# Nanobody mutations at the surface of a DNA glycosylase

The target is a DNA glycosylase from Eubacteriales, or possibly one domain of it.

Target sequence: MEETVRSIHPYEPYIPEGATKLIIGTMPPFRFCTSGGRALHDNDVDFYYGSRDNSFWKLLSEVTDTPLAFTNTVEAVNQRKQLLQELHIGITDIVGSCIHRNGKSDDASLISIEPKPLDQLLLEYPNIEELIYTSRAEVKKLIHRFFADKGPHPRRKDNTWEESVWINGRPYGVTRLYSPSPIALWSVSADARLEQYRRVFITGSI

Starting nanobody, numbered sequentially rather than by an antibody scheme: DVQLQESGGGLVQAGGSLRLSCAASGSTLSDYRTGWWRQAPGKEREFVARIKRDGSIYLADSVKGRFTISIDSAENTLALQMNRLKPEDTAVYYCFASYVFRYWGQGTQVTVSS

Structure prediction before any mutation:
Amino acid sequence: MEETVRSIHPYEPYIPEGATKLIIGTMPPFRFCTSGGRALHDNDVDFYYGSRDNSFWKLLSEVTDTPLAFTNTVEAVNQRKQLLQELHIGITDIVGSCIHRNGKSDDASLISIEPKPLDQLLLEYPNIEELIYTSRAEVKKLIHRFFADKGPHPRRKDNTWEESVWINGRPYGVTRLYSPSPIALWSVSADARLEQYRRVFITGSI
Amino acid sequence: DVQLQESGGGLVQAGGSLRLSCAASGSTLSDYRTGWWRQAPGKEREFVARIKRDGSIYLADSVKGRFTISIDSAENTLALQMNRLKPEDTAVYYCFASYVFRYWGQGTQVTVSS
Repeated sequence: MEETVRSIHPYEPYIPEGATKLIIGTMPPFRFCTSGGRALHDNDVDFYYGSRDNSFWKLLSEVTDTPLAFTNTVEAVNQRKQLLQELHIGITDIVGSCIHRNGKSDDASLISIEPKPLDQLLLEYPNIEELIYTSRAEVKKLIHRFFADKGPHPRRKDNTWEESVWINGRPYGVTRLYSPSPIALWSVSADARLEQYRRVFITGSI
Repeated sequence: DVQLQESGGGLVQAGGSLRLSCAASGSTLSDYRTGWWRQAPGKEREFVARIKRDGSIYLADSVKGRFTISIDSAENTLALQMNRLKPEDTAVYYCFASYVFRYWGQGTQVTVSS
């Protein structure tokens, strides 16, 4: 018998003042939610992408040359917040609540999605000009479902945006990362992910 | 879960001042990102000001220098002090509290006569 459980996202958006970029994912694993028992492991971090099996923070630590602790402590959370402040980058997920099918956490198992109010959030942080999706397709699909307006890809003098989306009657630049989740590891090499993160967070359009 | 009740709206002449208040029940306001939006007749809602849980404040450019936002922890209220009011500030003002989702008050009317 298939069981359904409604989960509420555990975290508010974290957006430093003056942030110019916003990282957007979908939802943390089921165990990070109250519905999943808040069953964090010693090597989990109680924050976005905090699963011990997720590569996001390992990749960002490597490309920024910034040591991070991978322990379930407030200090580890604060290190990640500090790094985001230094990069002028905010972080959130698009899902506010959803139903986890059989307690599974993969994106294909998330149904009945109620989004966070991303459109209102963007108006409250007007320096954000670029959105960084932590997937090739899934975040894009959800953004287009809930928030995107129609509009032309803007011409820019520096010509740095390969992709854009219109929200609140204005364009945002879009970069889509290879997913840092463990399921995506077989789809792209570790070196390719590292080079993408270096380009996005260190040398490229950042 | 959070219930919000605005007060302090009214009619005022241009150049005057008003203080809006937002009383919260069901939760402590300082545990939320809180703030104010407004909606003028025939226009979409417009962001005015917010306070984050760490106390940091942001005001929209259109009100910067004229409005101030604060929380009274003892009263569990959010306030918006509006000085040097202009006819363009005429709107229904809504307070909000947000963590994952957002909760809104019912709104209070501010009318600035020329």

All structures here are computed, and every effect on binding is a prediction drawn from them rather than a measurement.

## CDR2 and the adjoining target loops

In design 1, the p.Lys52Arg mutation is predicted to compromise affinity relative to the starting nanobody. The binder's Lys52 hydrogen bonds to the backbone of target Ile15 and forms a salt bridge with target Glu17. Arginine keeps the positive charge but ends in a larger, flat group. The variant cannot be placed reliably on the target, so its contacts offer no explanation, and the starting sequence remains the current lead.

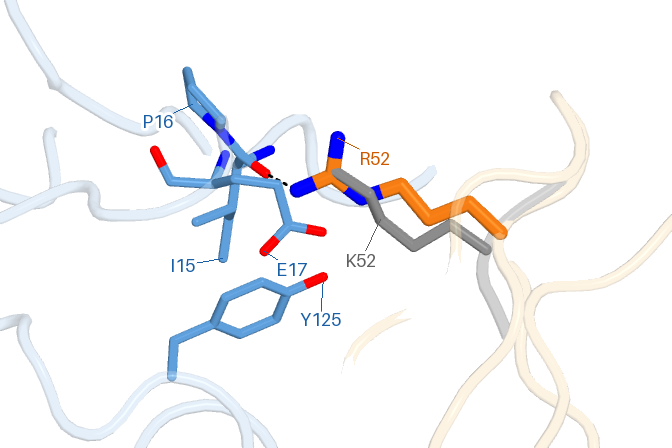
The p.Lys52Arg mutation near target Ile15, Pro16, Glu17 and Tyr125, with the old side chain in gray, the new one in orange and target residues in blue. Each close-up shows one of several predicted models, with close polar atoms joined by dashes; the text goes by what most predictions agree on, which may be fewer bonds.

Design 2 carries p.Tyr58Arg and is predicted to underperform the current lead by a wide margin. Tyr58 of CDR2 rests against target Pro126, a common pairing of an aromatic face with a proline ring. With arginine, no dependable binding geometry emerges. A flexible, charged chain may be a poor substitute for that ring, and tyrosine stays.

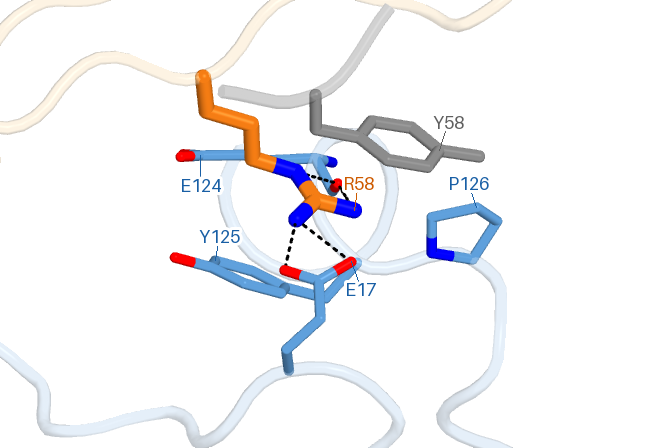
The p.Tyr58Arg mutation with target Glu17, Glu124, Tyr125 and Pro126.

With p.Arg53Asp installed, design 3 is expected to prove a far inferior binder. The binder's Arg53 lies along target Glu12 and forms a salt bridge with it, whereas the aspartate variant has no well-defined position on the target. Reversing the charge probably turns attraction into repulsion between two carboxylates, and the mutation is dropped.

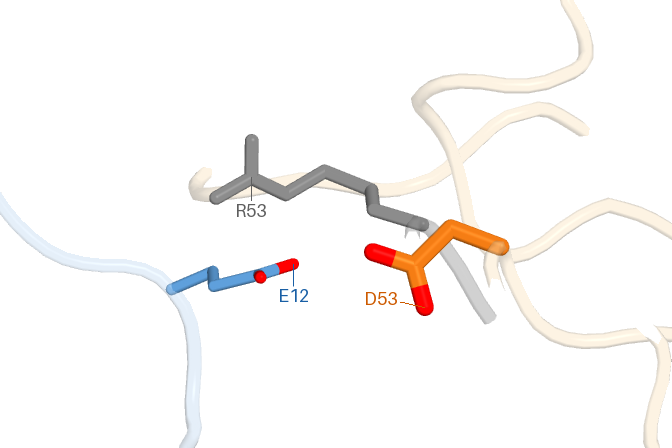
The p.Arg53Asp mutation beside target Glu12.

## CDR3 and CDR2 around Glu12 and Glu17

After p.Tyr99Phe, design 4 shows a predicted gain in affinity over the current lead. Tyr99 of CDR3 packs against target Glu12, and phenylalanine keeps that contact while also reaching target Tyr11. The tyrosine hydroxyl has no evident hydrogen-bonding partner on the target, so removing it may let the ring settle closer without the cost of burying a polar group. This design becomes the current lead.

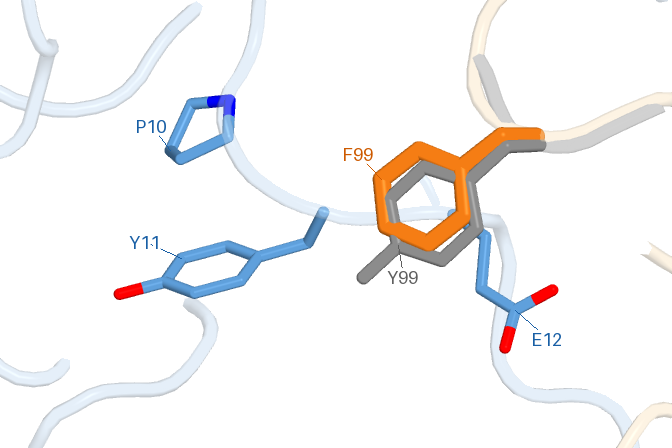
The p.Tyr99Phe mutation with target Pro10, Tyr11 and Glu12.

In design 5, p.Lys52Arg, now on the Phe99 background, makes for an essentially unchanged binder in the prediction. Arginine reproduces the lysine's hydrogen bond to the target Ile15 backbone and its salt bridge with Glu17, and it also packs against that glutamate. Nearby, binder Arg50 gains a hydrogen bond to the backbone of target Glu124. The extra contacts bring no computed advantage, and Lys52 is kept.

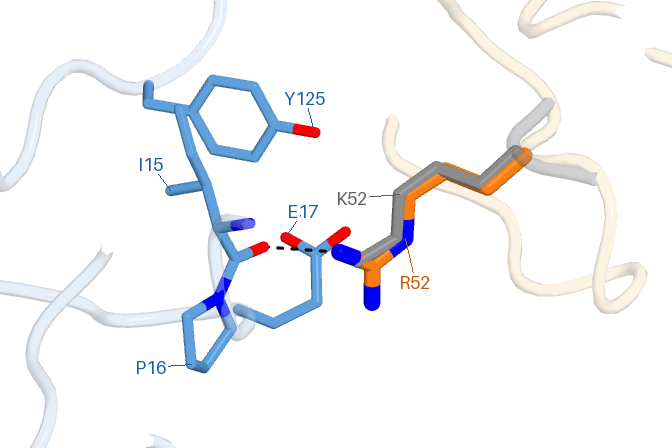
The p.Lys52Arg mutation on the Phe99 background, with target Ile15, Pro16, Glu17 and Tyr125.

The p.Lys52Val mutation of design 6 is predicted to spare affinity. Valine can form neither the hydrogen bond to target Ile15 nor the salt bridge with Glu17, and it only grazes target Tyr125. The lysine's polar contacts therefore seem dispensable on this background, perhaps because binder Arg50 also pairs with Glu17. The current lead is unchanged.

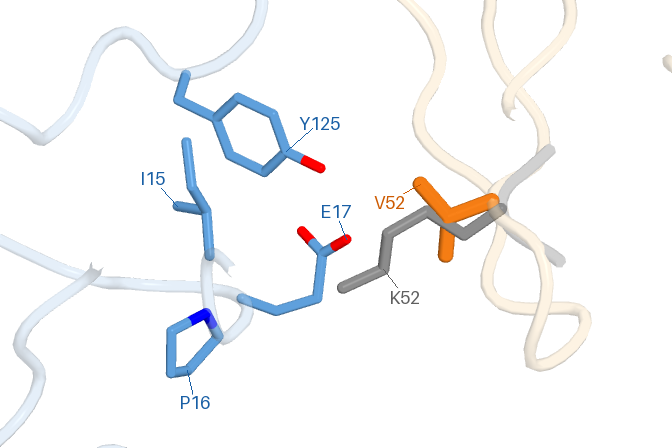
The p.Lys52Val mutation with target Ile15, Pro16, Glu17 and Tyr125.

Design 7, bearing p.Arg50Ser, falls far short of the current lead in modeled binding. Arg50 of CDR2 forms a salt bridge with target Glu17 and packs against target Tyr125, linking two loops that are distant in sequence. Serine is uncharged and probably too short to reach either, and the placement of the variant becomes uncertain. Arg50 appears to be an anchor and is retained.

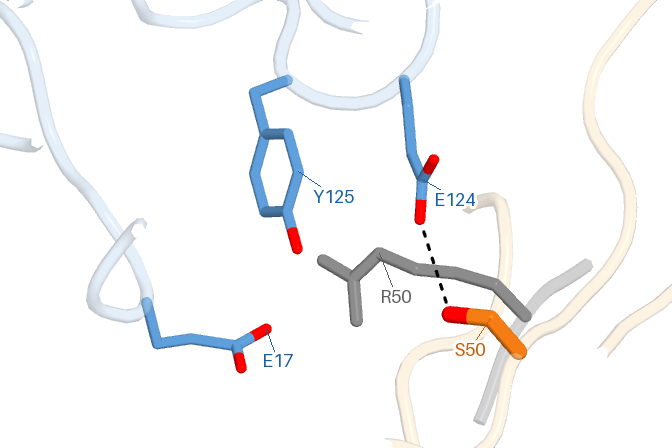
The p.Arg50Ser mutation with target Glu17, Glu124 and Tyr125.

## Arginines facing the Glu124 helix

With p.Arg102Lys in place, design 8 is predicted to be an inferior binder. Arg102 of CDR3 forms a salt bridge with target Glu124, and it both packs against and hydrogen bonds to Gln120, one helical turn away. Lysine preserves only the salt bridge. Charge alone seems insufficient here, since the broad guanidinium group can engage both residues at once. Arginine stays.

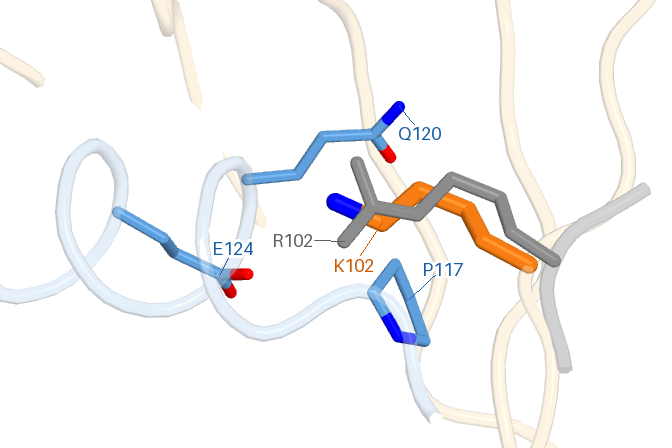
The p.Arg102Lys mutation with target Pro117, Gln120 and Glu124.

Following p.Arg33Thr, design 9 gains predicted affinity over the current lead. Arg33 of CDR1 forms a salt bridge with target Glu124, while the threonine instead hydrogen bonds to target Glu12. Elsewhere, binder Tyr58 comes to pack on target Glu17, and binder Arg102 loses its hydrogen bond to Gln120. Because binder Trp37 and Arg102 already engage Glu124, a second arginine there may add more crowding than attraction. Thr33 joins Phe99 in the current lead.

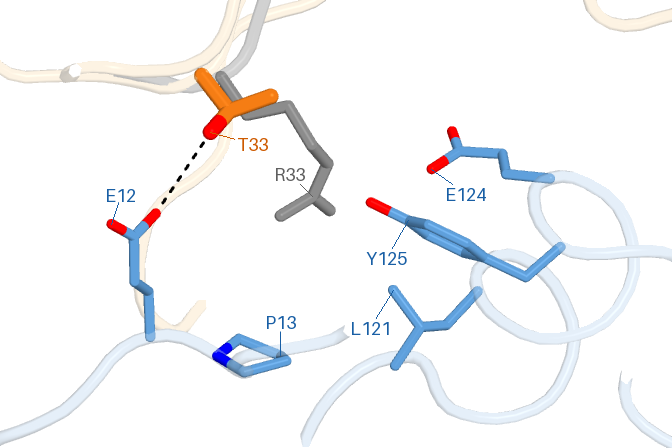
The p.Arg33Thr mutation with target Glu12, Pro13, Leu121, Glu124 and Tyr125.

## CDR2 between Ile15 and Tyr125

On the Thr33/Phe99 background, p.Lys52Arg makes design 10 a worse binder in the model. Here Lys52 packs on target Tyr125 in addition to its bonds with Ile15 and Glu17. Arginine keeps those two bonds and trades the packing for a hydrogen bond to Tyr125, while neighboring binder Arg53 stops packing on target Glu12. These small shifts do not clearly explain the loss, but arginine offers no predicted benefit on any of the three backgrounds, and lysine is kept.

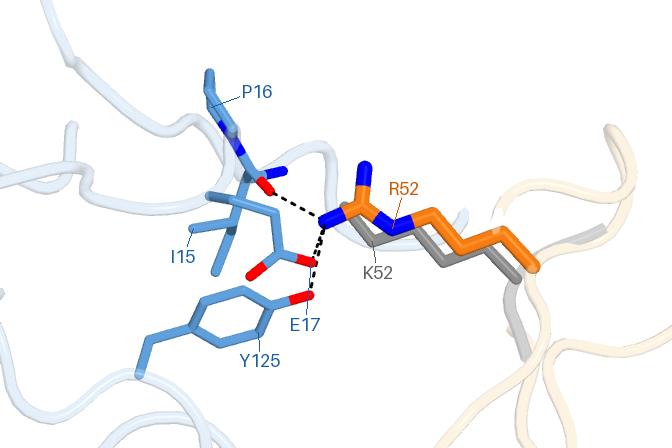
The p.Lys52Arg mutation on the Thr33/Phe99 background, with target Ile15, Pro16, Glu17 and Tyr125.

The p.Lys52Asp mutation in design 11 is predicted to compromise affinity severely. The lysine's contacts with target Ile15, Glu17 and Tyr125 give way to a complex with no settled arrangement. Since neutral valine is tolerated on the earlier background, the likely problem is less the missing positive charge than the new negative one beside Glu17. The mutation is not carried forward.

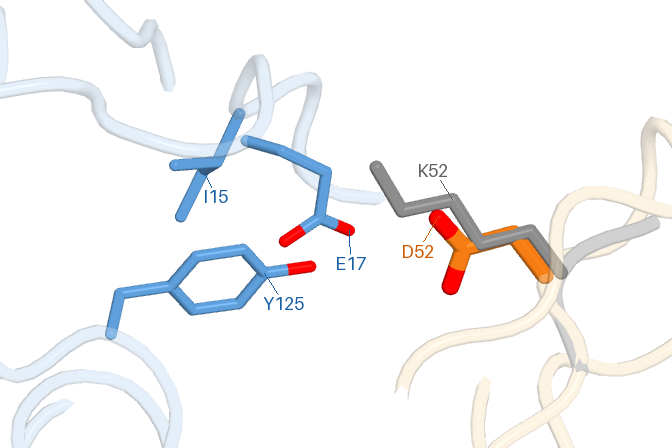
The p.Lys52Asp variant laid onto the earlier design's pose, with target Ile15, Glu17 and Tyr125.

## CDR3 and the surroundings of Glu12

Design 12 carries p.Phe99Glu and greatly underperforms the current lead in predicted binding. The binder's Phe99 packs against target Glu12, and with glutamate in its place the model yields no trustworthy complex. The mutation removes the ring common to tyrosine and phenylalanine and brings an acid toward an acid, either of which could account for the loss. Phe99 remains.

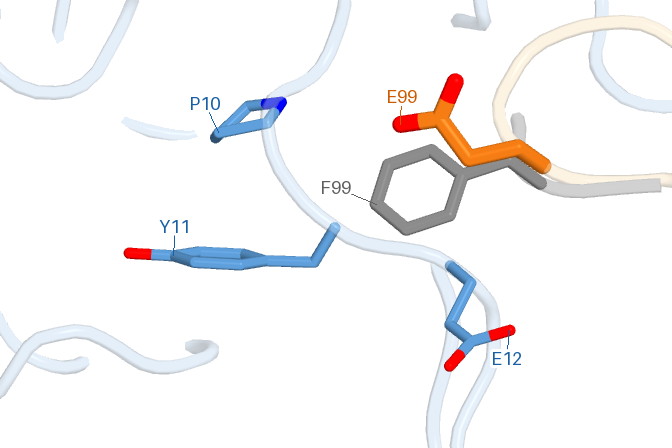
The p.Phe99Glu variant laid onto the earlier design's pose, with target Pro10, Tyr11 and Glu12.

Once p.Phe101Tyr is installed, design 13 is expected to be a much weaker binder. Phe101 of CDR3 packs against target Gly96, Ser97 and Glu114, where the lack of a side chain on glycine can let a ring approach the backbone. The tyrosine variant has no reliable docked position. One added hydroxyl may be too bulky or too polar for this site, so phenylalanine is kept.

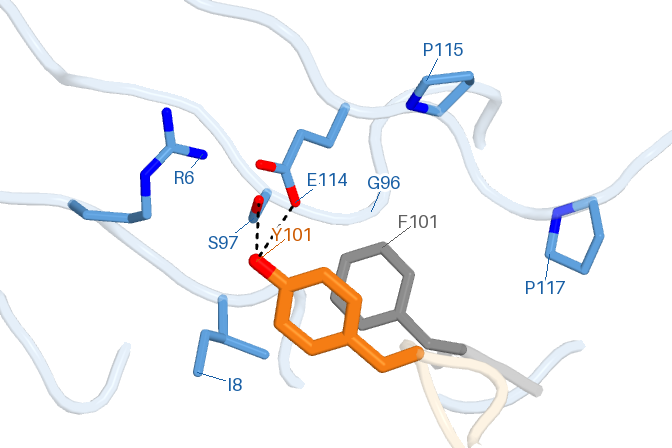
The p.Phe101Tyr mutation with target Arg6, Ile8, Gly96, Ser97, Glu114, Pro115 and Pro117.

After p.Arg53Lys, design 14 shows a computed loss in affinity relative to the current lead. Arginine's salt bridge and packing with target Glu12 dwindle to a glancing contact for lysine, and binder Tyr58 no longer packs on target Glu17. The penalty is milder than that of aspartate on the starting background. Together they suggest that both positive charge and arginine's reach matter, and Arg53 stays.

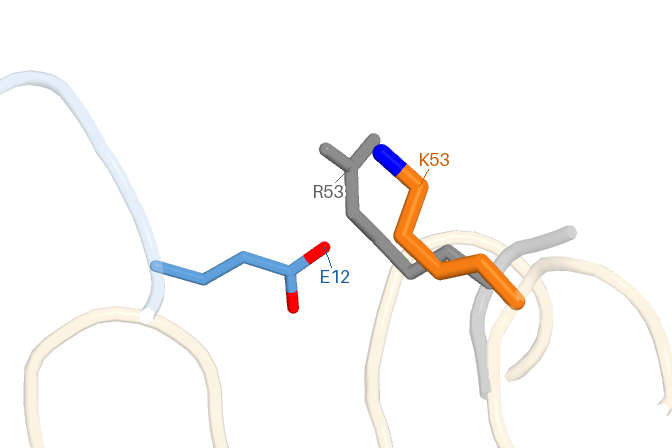
The p.Arg53Lys mutation beside target Glu12.

In design 15, p.Ser98Lys makes for a far worse predicted binder. Ser98 of CDR3 only brushes target Glu12, and although a lysine might seem to complement that acid, the variant cannot be docked with any certainty. The position may lack room for a long, charged side chain, or the mutation may disturb the shape of CDR3. Serine is retained.

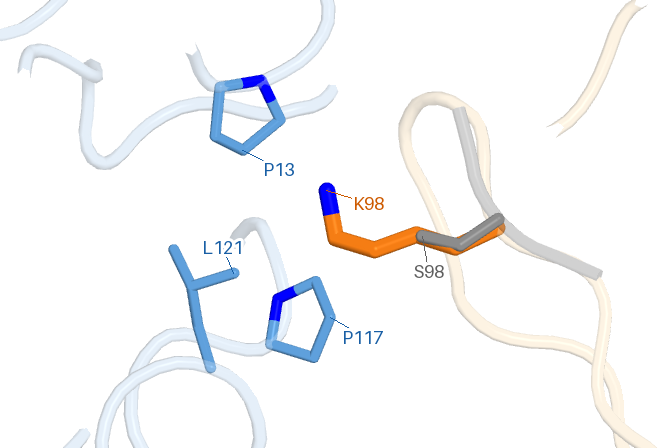
The p.Ser98Lys variant laid onto the earlier design's pose, with target Pro13, Pro117 and Leu121.

## CDR2 positions 52 and 57

The p.Lys52Leu mutation of design 16 sharply reduces predicted affinity. Leucine gives up the bonds to target Ile15 and Glu17 and makes only faint contact with Tyr125, while binder Val100 gains packing on target Ile8. Valine loses the same bonds without a penalty, so those losses alone do not explain the result. Leucine's larger size could matter, as could the presence of Thr33, and these designs do not separate the two. Lys52 is kept.

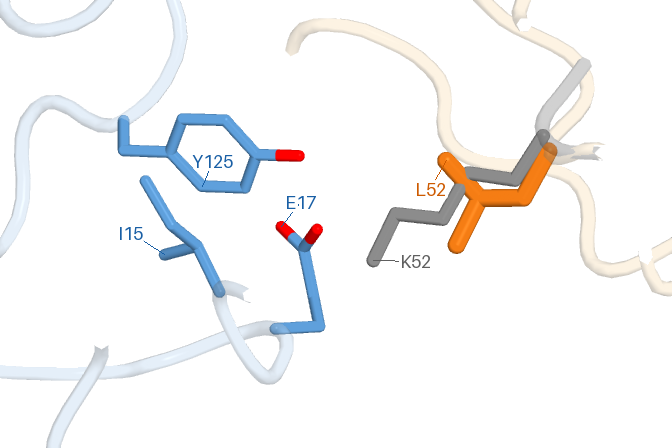
The p.Lys52Leu mutation with target Ile15, Glu17 and Tyr125.

Design 17, carrying p.Ile57Thr, outperforms the current lead in predicted binding. Neither isoleucine nor threonine at this CDR2 position makes a persistent contact with the target. Elsewhere, binder Arg102 recovers its hydrogen bond to target Gln120, and binder Arg53 stops packing on target Glu12. The effect is presumably indirect, perhaps through the conformation of CDR2, but the contacts do not establish a cause. This design becomes the current lead.

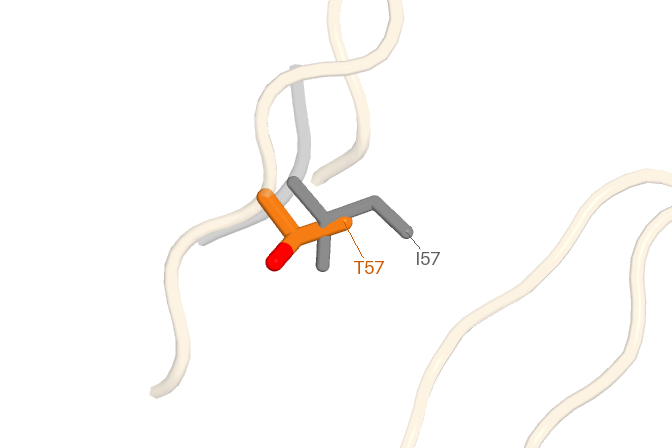
The p.Ile57Thr mutation, with no target residue close enough to be drawn.

## The complete interface

The best design overall is design 17, which combines p.Arg33Thr/p.Ile57Thr/p.Tyr99Phe. It is predicted to bind far better than the starting nanobody, and its interface is modeled with confidence.

Final sequence: DVQLQESGGGLVQAGGSLRLSCAASGSTLSDYTTGWWRQAPGKEREFVARIKRDGSTYLADSVKGRFTISIDSAENTLALQMNRLKPEDTAVYYCFASFVFRYWGQGTQVTVSS

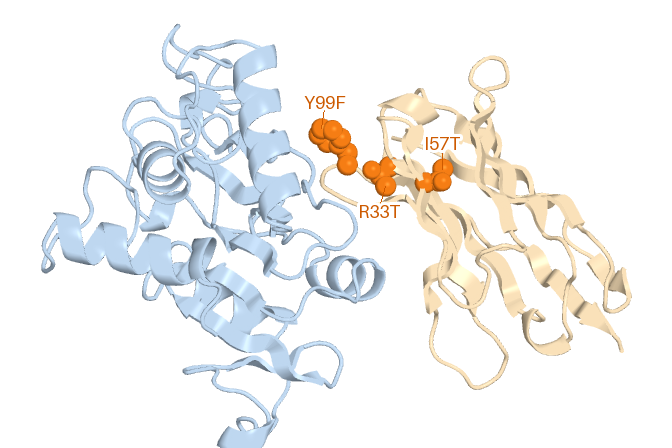
The whole final complex, with the target in pale blue, the binder in pale orange and the side chains that differ from the start as orange spheres.

The predictions favor a binder that meets three target glutamates with well-placed arginines. Binder Arg50 pairs with target Glu17 and also engages Tyr125 and the Glu124 backbone. Arg53 pairs with target Glu12, and Arg102 pairs with Glu124 while contacting Pro117 and Gln120. Lysine is a poorer substitute at binder positions 53 and 102. At position 52, lysine reaches target Ile15, Glu17 and Tyr125, and nothing tested improves on it, although valine and arginine each match it on one background.

For packing, the models favor phenylalanine over tyrosine at both binder position 99, against target Glu12, and position 101, against Gly96, Ser97 and Glu114. Binder Val100 covers target His9, Gly96 and Lys116. Framework Trp37 rests on target Gln120, Leu123 and Glu124, with Phe47 also on Glu124, though none of these three binder residues is tested by mutation. Threonine is preferred to the starting residue at binder positions 33 and 57, although neither is among the main contacts of the final complex.

The predictions disfavor acidic side chains at binder positions 52, 53 and 99, leucine at 52 and serine at 50. They also argue against adding positive charge indiscriminately, since arginine at 58 and lysine at 98 both carry large computed penalties, and removing the arginine at 33 helps. Positive charge appears most useful where the side chain both reaches a target glutamate and fits the surface around it.